# Mutating a nanobody against a BrnT family toxin

The target was a bacterial BrnT family toxin.

Target sequence: MDIELDTEKDAINRAKHGFPLALGLIVLENRVGDVADPREYVSEFGTEYRRLAFGMIGGRLFVCVYTMRGETYRLISVRKANKREQRTWLR

Starting nanobody, numbered sequentially rather than by an antibody scheme: QVQLVESGGGLVQSGDSLRLSCTASGRTFTLDLMGWYRQAPGKRRELVADIQLDGDTDYADSVKGRFTISRDNTKDTVYLQMNSLKPEDTAVYYCNALSFEVLKQYWGKGTQVTVSS

Modelled complex:
Amino acid sequence: MDIELDTEKDAINRAKHGFPLALGLIVLENRVGDVADPREYVSEFGTEYRRLAFGMIGGRLFVCVYTMRGETYRLISVRKANKREQRTWLR
Amino acid sequence: QVQLVESGGGLVQSGDSLRLSCTASGRTFTLDLMGWYRQAPGKRRELVADIQLDGDTDYADSVKGRFTISRDNTKDTVYLQMNSLKPEDTAVYYCNALSFEVLKQYWGKGTQVTVSS
């Protein structure tokens, strides 16, 4: 699995959520769900379409937000799943 | 190879306390997330508590207020203080660790905790 990490986004994710962005690789490799993010994100290259991967680390559900660039996963954020997300994917 | 060795399990009575320890060895990289999971017969393994390198903790609802996780980063050791033990806490307790550097997790062999009424 080829992934792409942005140093600025990694710093933001560490500050906001307490995890390195690269943890998203483990989330993707252990996915139990993957859905489109319905929101549109504008970037310097136009509109960006993101996905949310839900995966297990140890016994906790995490969420990795990512987009695809060709076959490469561009990781945007990684965080613990909230209680609503846990109810959806851990039933 | 990374090895996680648990200790401190045993047979106790309801209301007693136990302290579990887990020491990591056989590595040169940081274990960023360490924690305790448990599995009772006929049940799935569940998270009990985990702790990040910076001391940030998380607990299962069933143990909040009774159990406390802590770590000594100079000894690569994580502890679980288990107070007010109940028969429902009876399980094999497993140490788990995750390294962000190598993006791998590791499991101990487990230690039995049995709480009689």
């Amino acid at each position: 699995m080829d992934i792409e990490l942005d140093t600025e986004k990694d710093a933001i994710n560490r500050a906001k959520h307490g995890f390195p962005l690269a943890l998203g690789l483990i989330v993707l490799e252990n996915r139990v769900g993957d859905v489109a993010d319905p929101r549109e994100y504008v970037s310097e290259f136009g509109t960006e379409y993101r996905r949310l991967a839900f995966g297990m680390i140890g016994g906790r559900l995490f969420v990795c937000v990512y987009t695809m660039r060709g076959e490469t996963y561009r990781l945007i954020s990684v965080r613990k799943a909230n209680k609503r997300e846990q109810r959806t994917w851990l039933r | 190879q990374v090895q996680l060795v648990e200790s401190g399990g045993g047979l106790v009575q309801s209301g007693d306390s136990l302290r579990l320890s887990c020491t990591a060895s056989g590595r040169t990289f940081t274990l960023d997330l360490m924690g305790w999971y448990r599995q009772a017969p006929g049940k799935r393994r569940e998270l009990v508590a985990d702790i990040q390198l910076d001391g940030d903790t998380d607990y299962a609802d069933s143990v909040k207020g009774r159990f406390t996780i802590s770590r000594d980063n100079t000894k690569d050791t994580v502890y679980l203080q288990m107070n007010s033990l109940k028969p429902e806490d009876t399980a094999v307790y497993y140490c788990n660790a995750l390294s962000f550097e190598v993006l791998k997790q590791y499991w101990g062999k487990g230690t039995q905790v049995t709480v009689s009424s």

All structures and binding outcomes here were predicted by computation, and none was measured.

## Trial 1

The nanobody mutations D50->Q/Y59->Q were predicted to impair binding. In the parent, here the starting design, D50 of CDR2 formed a salt bridge with target R60, while its Y59 had no stable contact. The variant could not be placed reliably on the target. Glutamine can hydrogen-bond but is uncharged, so giving up the ion pair was the likelier cause.

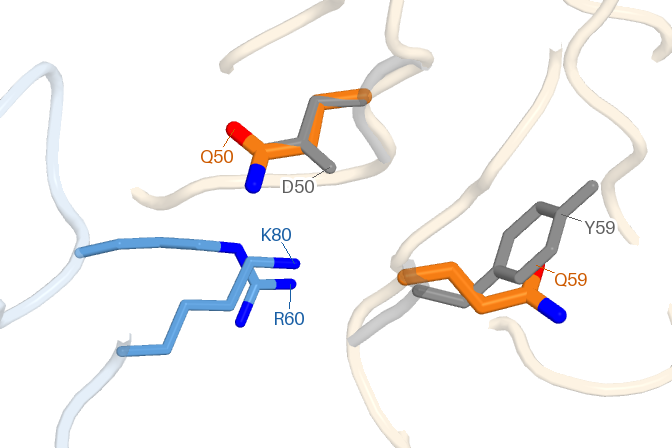
D50->Q/Y59->Q laid onto the parent's pose near target R60 and K80, with old side chains gray, new ones orange and target residues blue. Each close-up shows one of several predicted models, with close polar atoms joined by dashes; only those that persist from model to model count as bonds in the text.

## Trial 2

D58->N/L98->F/L103->F was predicted to be neutral, and the parent was kept. In CDR2, N58 gave up salt bridges to target R60 and K80, but still lay against R60 and hydrogen-bonded to the target's G59 backbone. In CDR3, F98 added target I26 to its contact with I57. F103 kept target A22 and exchanged I26 for P20 and L23, while the nanobody's F100 lost P20. The new contacts may have offset the missing charge.

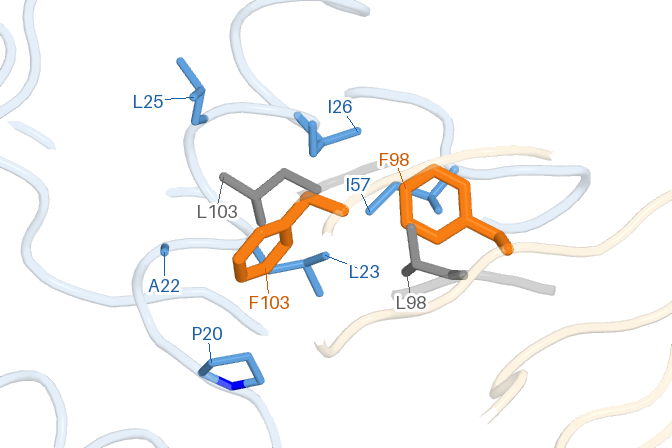
L98->F/L103->F with target P20, A22, L23, I26 and I57.

## Trial 3

With F100->Y/Q105->R, both in CDR3, computed binding was essentially unchanged. Y100 kept the ring's contacts with target P20 and L23 and added F19. R105 lost glutamine's hydrogen bond to the target's G58 backbone and only grazed I57 and G58. Elsewhere, nanobody D50 gained a hydrogen bond to the target's G59 backbone, and nanobody E101 paired with target R14. These additions brought no net benefit, and the parent stayed.

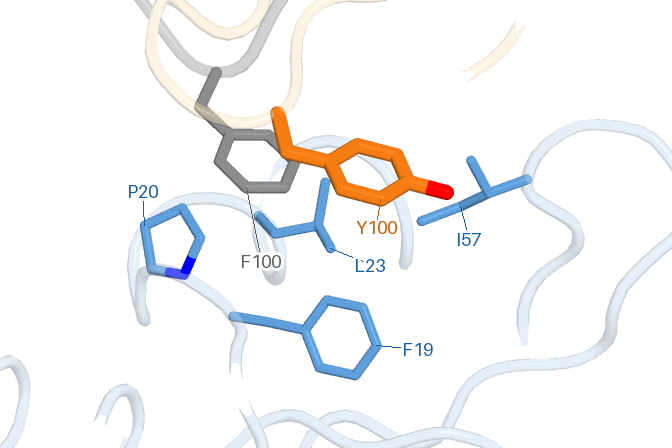
F100->Y with target F19, P20, L23 and I57.

## Trial 4

Q52->N/K104->P was expected to hurt binding. In the parent, Q52 of CDR2 only brushed target G18 and F19, and K104 of CDR3 only brushed target I26. Such marginal contacts did not explain the result, and the variant had no dependable bound model. Proline restricts the backbone and may have distorted CDR3, though this trial could not separate the mutations.

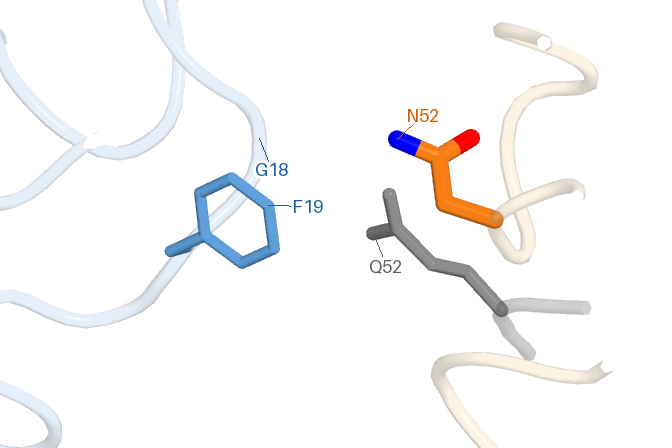
Q52->N near target G18 and F19.

## Trial 5

Computed binding went down with Y59->R/L98->I/F100->L, and the binding mode became uncertain. The parent's Y59 made no lasting contact, but its L98 rested on target I57 and its F100 on target P20 and L23. Isoleucine branches closer to the backbone than leucine, and leucine lacks phenylalanine's flat face. Keeping these positions hydrophobic may not have preserved their fit.

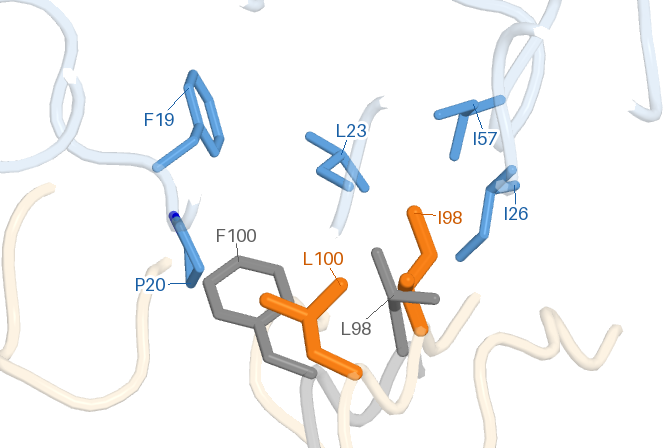
L98->I/F100->L with target F19, P20, L23 and I57.

## Trial 6

The D58->G/L98->M/F100->I variant was expected to be a weaker binder. Glycine removed the side chain that had paired with target R60 and K80. Flexible methionine replaced the leucine on target I57, and isoleucine replaced the ring on target P20 and L23. With charge and packing both altered, and no trustworthy complex to inspect, no single mutation could be blamed.

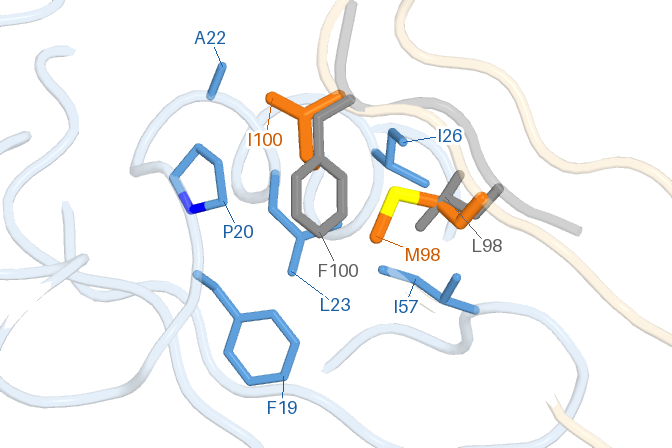
L98->M/F100->I with target P20, L23, I26 and I57.

## Trial 7

T28->S/Q52->N was predicted to be beneficial, and the variant became the parent. Position 28 in CDR1 had no stable target contact before or after. The shorter N52 lost glutamine's faint touch on target G18 and F19, and nanobody L103 left target I26, so the contacts did not account for the gain. Because Q52->N was also part of trial 4, K104->P now looked the likelier cause of that loss.

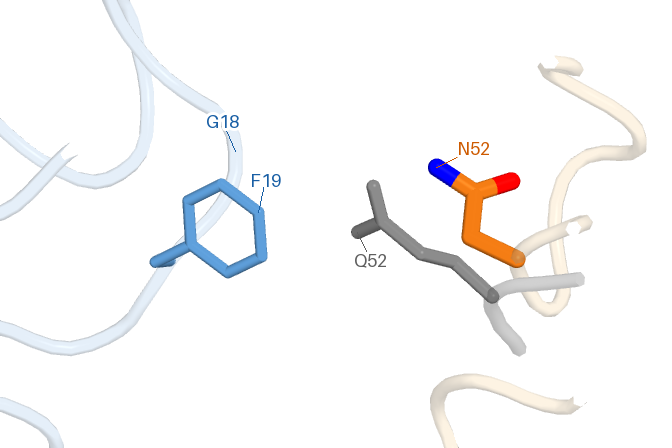
Q52->N beside target G18 and F19.

## Trial 8

L33->I/D50->Y/L103->Q was predicted to be strongly deleterious. The parent's L33 in CDR1 was not steadily engaged, but its D50 bridged to target R60 and K80, and its L103 lay on the helical target residues A22 and L23. No credible pose emerged for the variant. A bulky neutral ring probably suited the basic pair poorly, as would a polar amide the nonpolar helix surface.

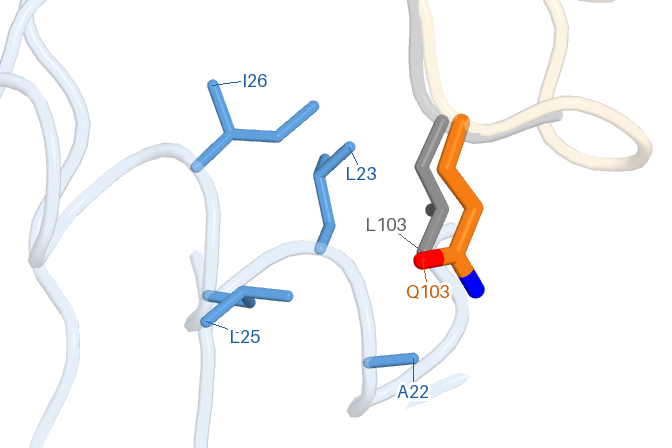
L103->Q laid onto the parent's pose near target A22, L23 and I26.

## Trial 9

Computed binding fell sharply with D50->L/Q105->L, leaving the nanobody's placement unresolved. Leucine could replace neither D50's salt bridges to target R60 and K80 nor the hydrogen bond from Q105, which lay against target I57, to the target's G58 backbone. Since trial 3 had tolerated losing that hydrogen bond, position 50 was the stronger suspect.

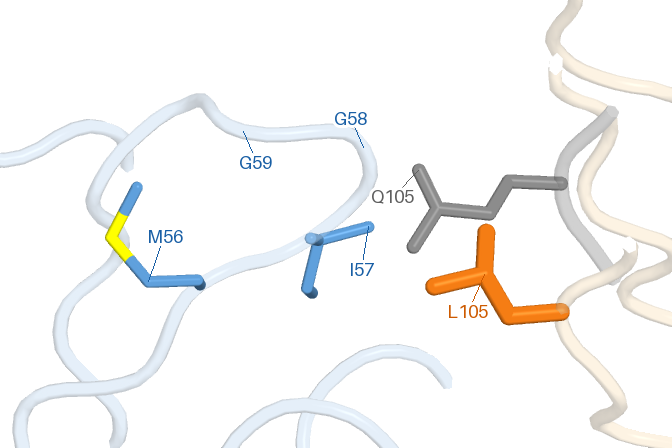
Q105->L near target I57, G58 and G59.

## Trial 10

D50->W/N96->Y was expected to hurt binding greatly. Tryptophan replaced the small carboxylate paired with target R60 and K80, while tyrosine enlarged a CDR3 residue that had hardly reached target G58. The complex could not be modelled with confidence. Lost charge pairing was a plausible cause, and the large rings may also have crowded the interface.

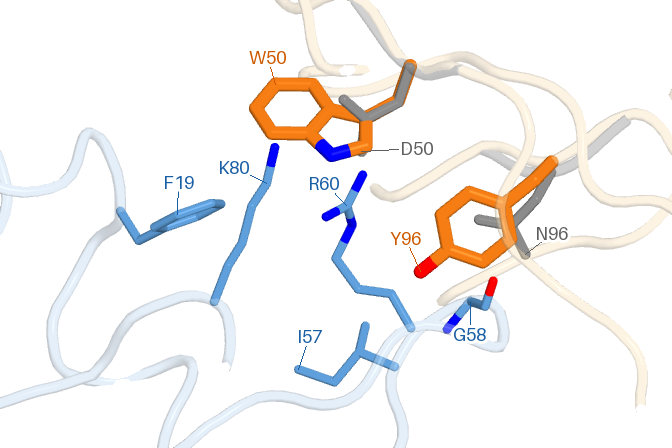
D50->W/N96->Y laid onto the parent's pose near target G58, R60 and K80.

## Trial 11

L33->F/Q105->T was predicted to improve binding, and both mutations were carried forward. Where L33 had made no consistent contact, F33 reached the target's loop residue F19. T105 lost the hydrogen bond to the target's G58 backbone but sat against both I57 and G58, while framework Y37 stopped packing against that glycine. The new aromatic contact and the compact threonine could each have contributed.

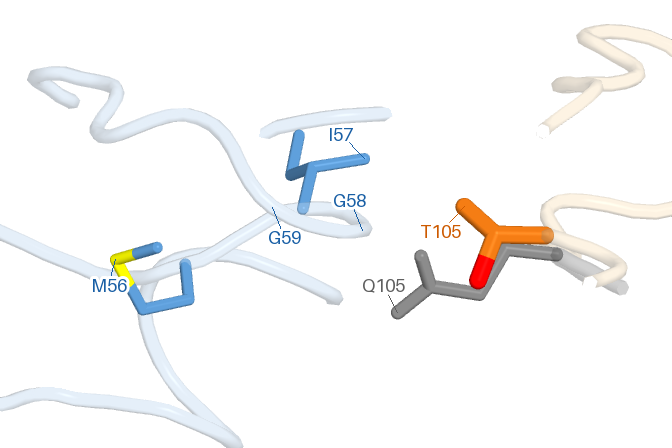
Q105->T with target I57, G58 and G59.

## Trial 12

The CDR2 pair N52->K/L53->D was predicted to be deleterious. Neither position had held a steady contact in the parent. K52 now leaned on target F19, while D53 stayed unengaged. Nanobody F33 reached target R60, Y37 hydrogen-bonded to the target's G59 backbone, and the backbone of nanobody Y59 did so to target K83.

However, nanobody D58 lost its salt bridge to target R60, and L98 and L103 lost target L23 and A22, respectively. The losses on the basic patch and the helix apparently outweighed the gains.

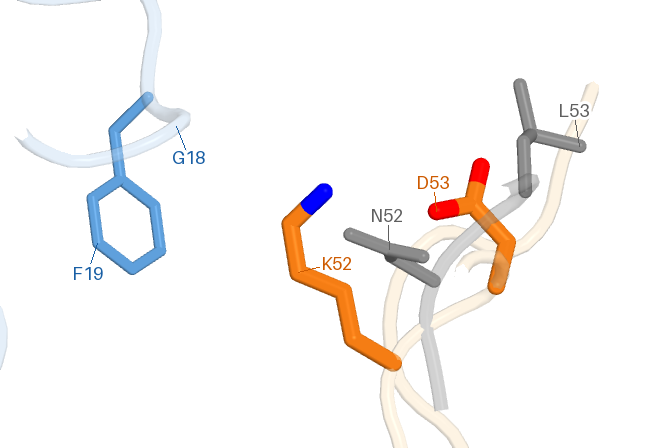
N52->K/L53->D near target G18 and F19.

## Trial 13

D58->I/F100->L was expected to give a much weaker binder. The parent's D58 paired with target R60 and K80, and its F100 covered target F19, P20 and L23. The variant had no reliable pose. Isoleucine offered the basic residues neither charge nor hydrogen bonds, and leucine probably covered less of the hydrophobic patch than the ring had.

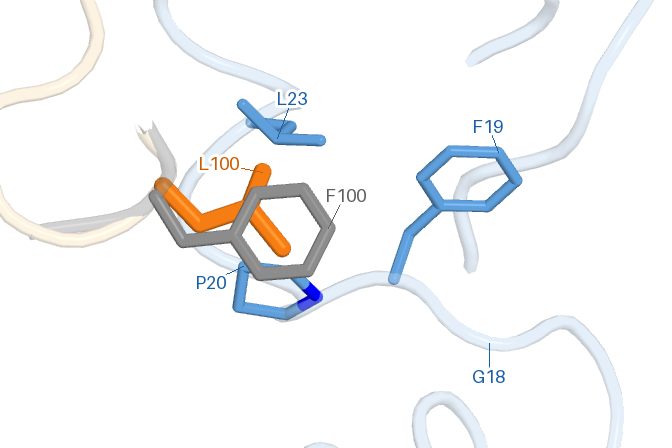
F100->L laid onto the parent's pose near target F19, P20 and L23.

## Trial 14

For D50->V/F100->L, computed binding dropped steeply and the bound arrangement was unclear. Valine is close to aspartate in size, but could not form salt bridges with target R60 and K80. This suggested that being small was not enough at position 50, although the simultaneous loss of the ring on target F19, P20 and L23 could also have explained the drop.

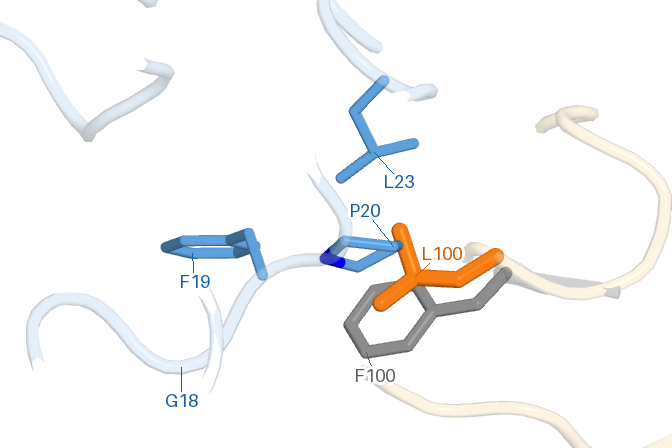
F100->L overlaid on the parent's pose beside target G18, F19, P20 and L23.

## Trial 15

D58->Q/L103->I was predicted to impair binding severely. Glutamine removed a charge facing target R60 and K80, and isoleucine reshaped the side chain lying on target A22, L23 and I26. No convincing complex was obtained. A neutral amide at position 58 had been tolerated alongside other mutations in trial 2, so glutamine's extra length or isoleucine's branching may have mattered as well as charge.

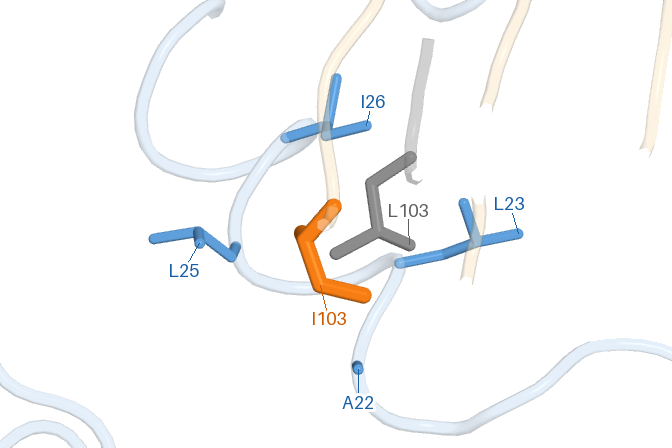
L103->I with target A22, L23 and I26.

## Trial 16

Computed binding went up greatly with T30->S/L53->Y/K104->G, and this variant became the parent. The mutated residues themselves did little at the interface. Position 30 in CDR1 remained unengaged, Y53 just grazed target G18, and G104 lost lysine's faint contact with target I26.

The clearer changes lay elsewhere: nanobody F33 gained the target's strand residues R60 and F62, and N52 hydrogen-bonded to the target's G18 backbone. The mutations may have let the loops seat better, perhaps through glycine's flexibility, but none was tested alone.

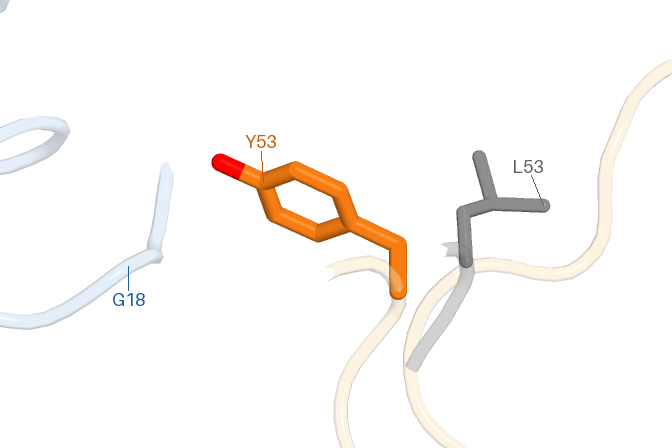
L53->Y beside target G18.

## Trial 17

N52->D/L103->T was expected to hurt binding badly, and the variant's pose was left in doubt. N52 had lain against target F19 and hydrogen-bonded to the G18 backbone. Aspartate has nearly the same shape but cannot donate a side-chain hydrogen bond to a backbone carbonyl. Threonine, shorter and more polar than leucine, probably also covered target A22 and L23 less well.

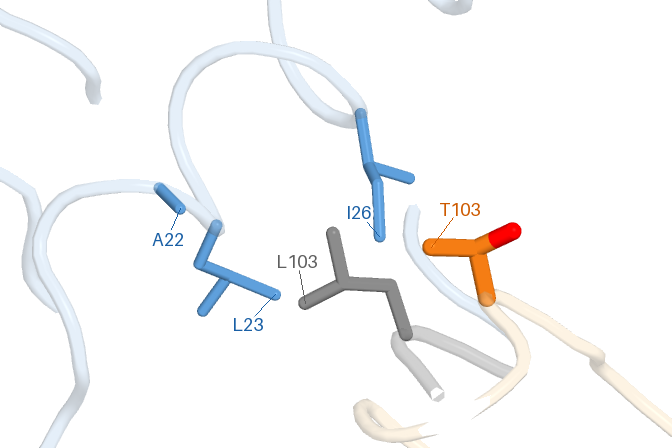
L103->T with target A22, L23 and I26.

## Trial 18

The F33->L/T105->D variant was expected to be a far weaker binder. F33 had nestled among target F19, R60, F62 and K80, whereas L33 only skimmed F19, F62 and K80. D105 traded packing against target I57 and G58 for a hydrogen bond to the G58 backbone. Nanobody L98 gained target F62, but N52 lost target F19, D56 its salt bridge to target K80, and F100 target L23. Poorer filling at position 33 plausibly loosened the surrounding interface, though the new charge at 105 may have contributed.

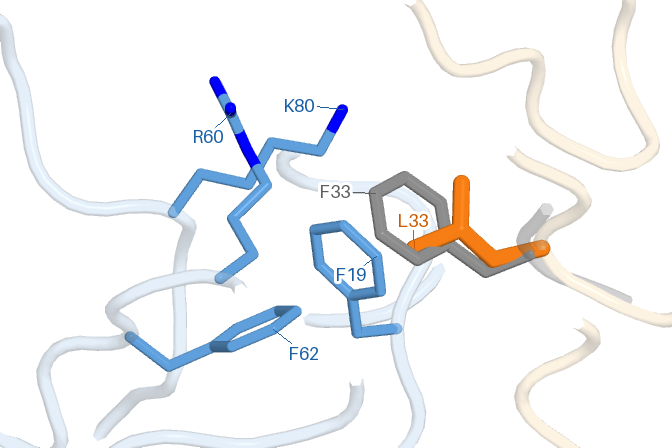
F33->L with target F19, R60, F62 and K80.

## Trial 19

D56->Y/L98->Y was predicted to be highly deleterious. In the parent, D56 of CDR2 paired with target K80, and L98 contacted target L23 and I57. The variant could not be positioned with confidence. Phenylalanine had been tolerated at position 98 in trial 2, so the lost salt bridge or tyrosine's hydroxyl in nonpolar surroundings seemed likelier causes than the ring itself.

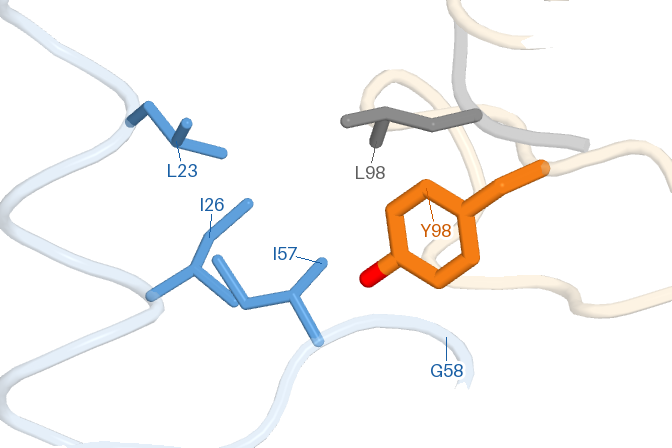
L98->Y with target L23, I26, I57 and G58.

## The resulting design

The best design came from trial 16 and carried T28->S/T30->S/L33->F/Q52->N/L53->Y/K104->G/Q105->T. It was predicted to bind far better than the starting nanobody, with a confidently modelled interface.

Final sequence: QVQLVESGGGLVQSGDSLRLSCTASGRSFSLDFMGWYRQAPGKRRELVADINYDGDTDYADSVKGRFTISRDNTKDTVYLQMNSLKPEDTAVYYCNALSFEVLGTYWGKGTQVTVSS

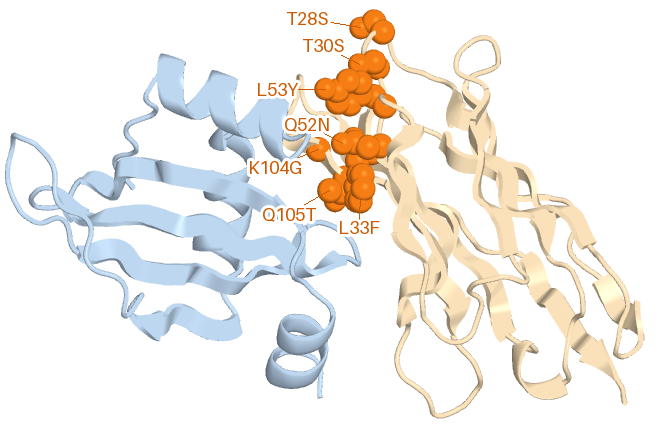
The final complex, with the target pale blue, the nanobody pale orange and side chains that differ from the start as orange spheres.

## What the target wants from a binder

Most mutations were made in combination, so these preferences are inferences. The predictions favored acidic side chains facing target R60 and K80: nanobody D50 and D58 paired with both, and D56 with K80. Every variant lacking D50 lost computed binding, while asparagine at 58 was tolerated in one combination. In the framework, L47 lay against target R60 and D61 paired with target K83.

The predictions also favored well-fitted hydrophobic groups. These were phenylalanine at 33 among target F19, R60, F62 and K80, an aromatic ring at 100 over target F19, P20 and L23, and leucine or possibly phenylalanine at 98 and 103, against target I57 and the A22–L23 helix surface. Asparagine at 52 suited the target's G18 backbone, and threonine at 105 suited its I57 and G58. Tyrosine at 53 and glycine at 104 accompanied the largest predicted gain, perhaps indirectly.

The predictions argued against neutralizing position 50, replacing the rings at 33 or 100 with aliphatic side chains, and placing charge at 52, polar or β-branched residues at 103, or proline at 104.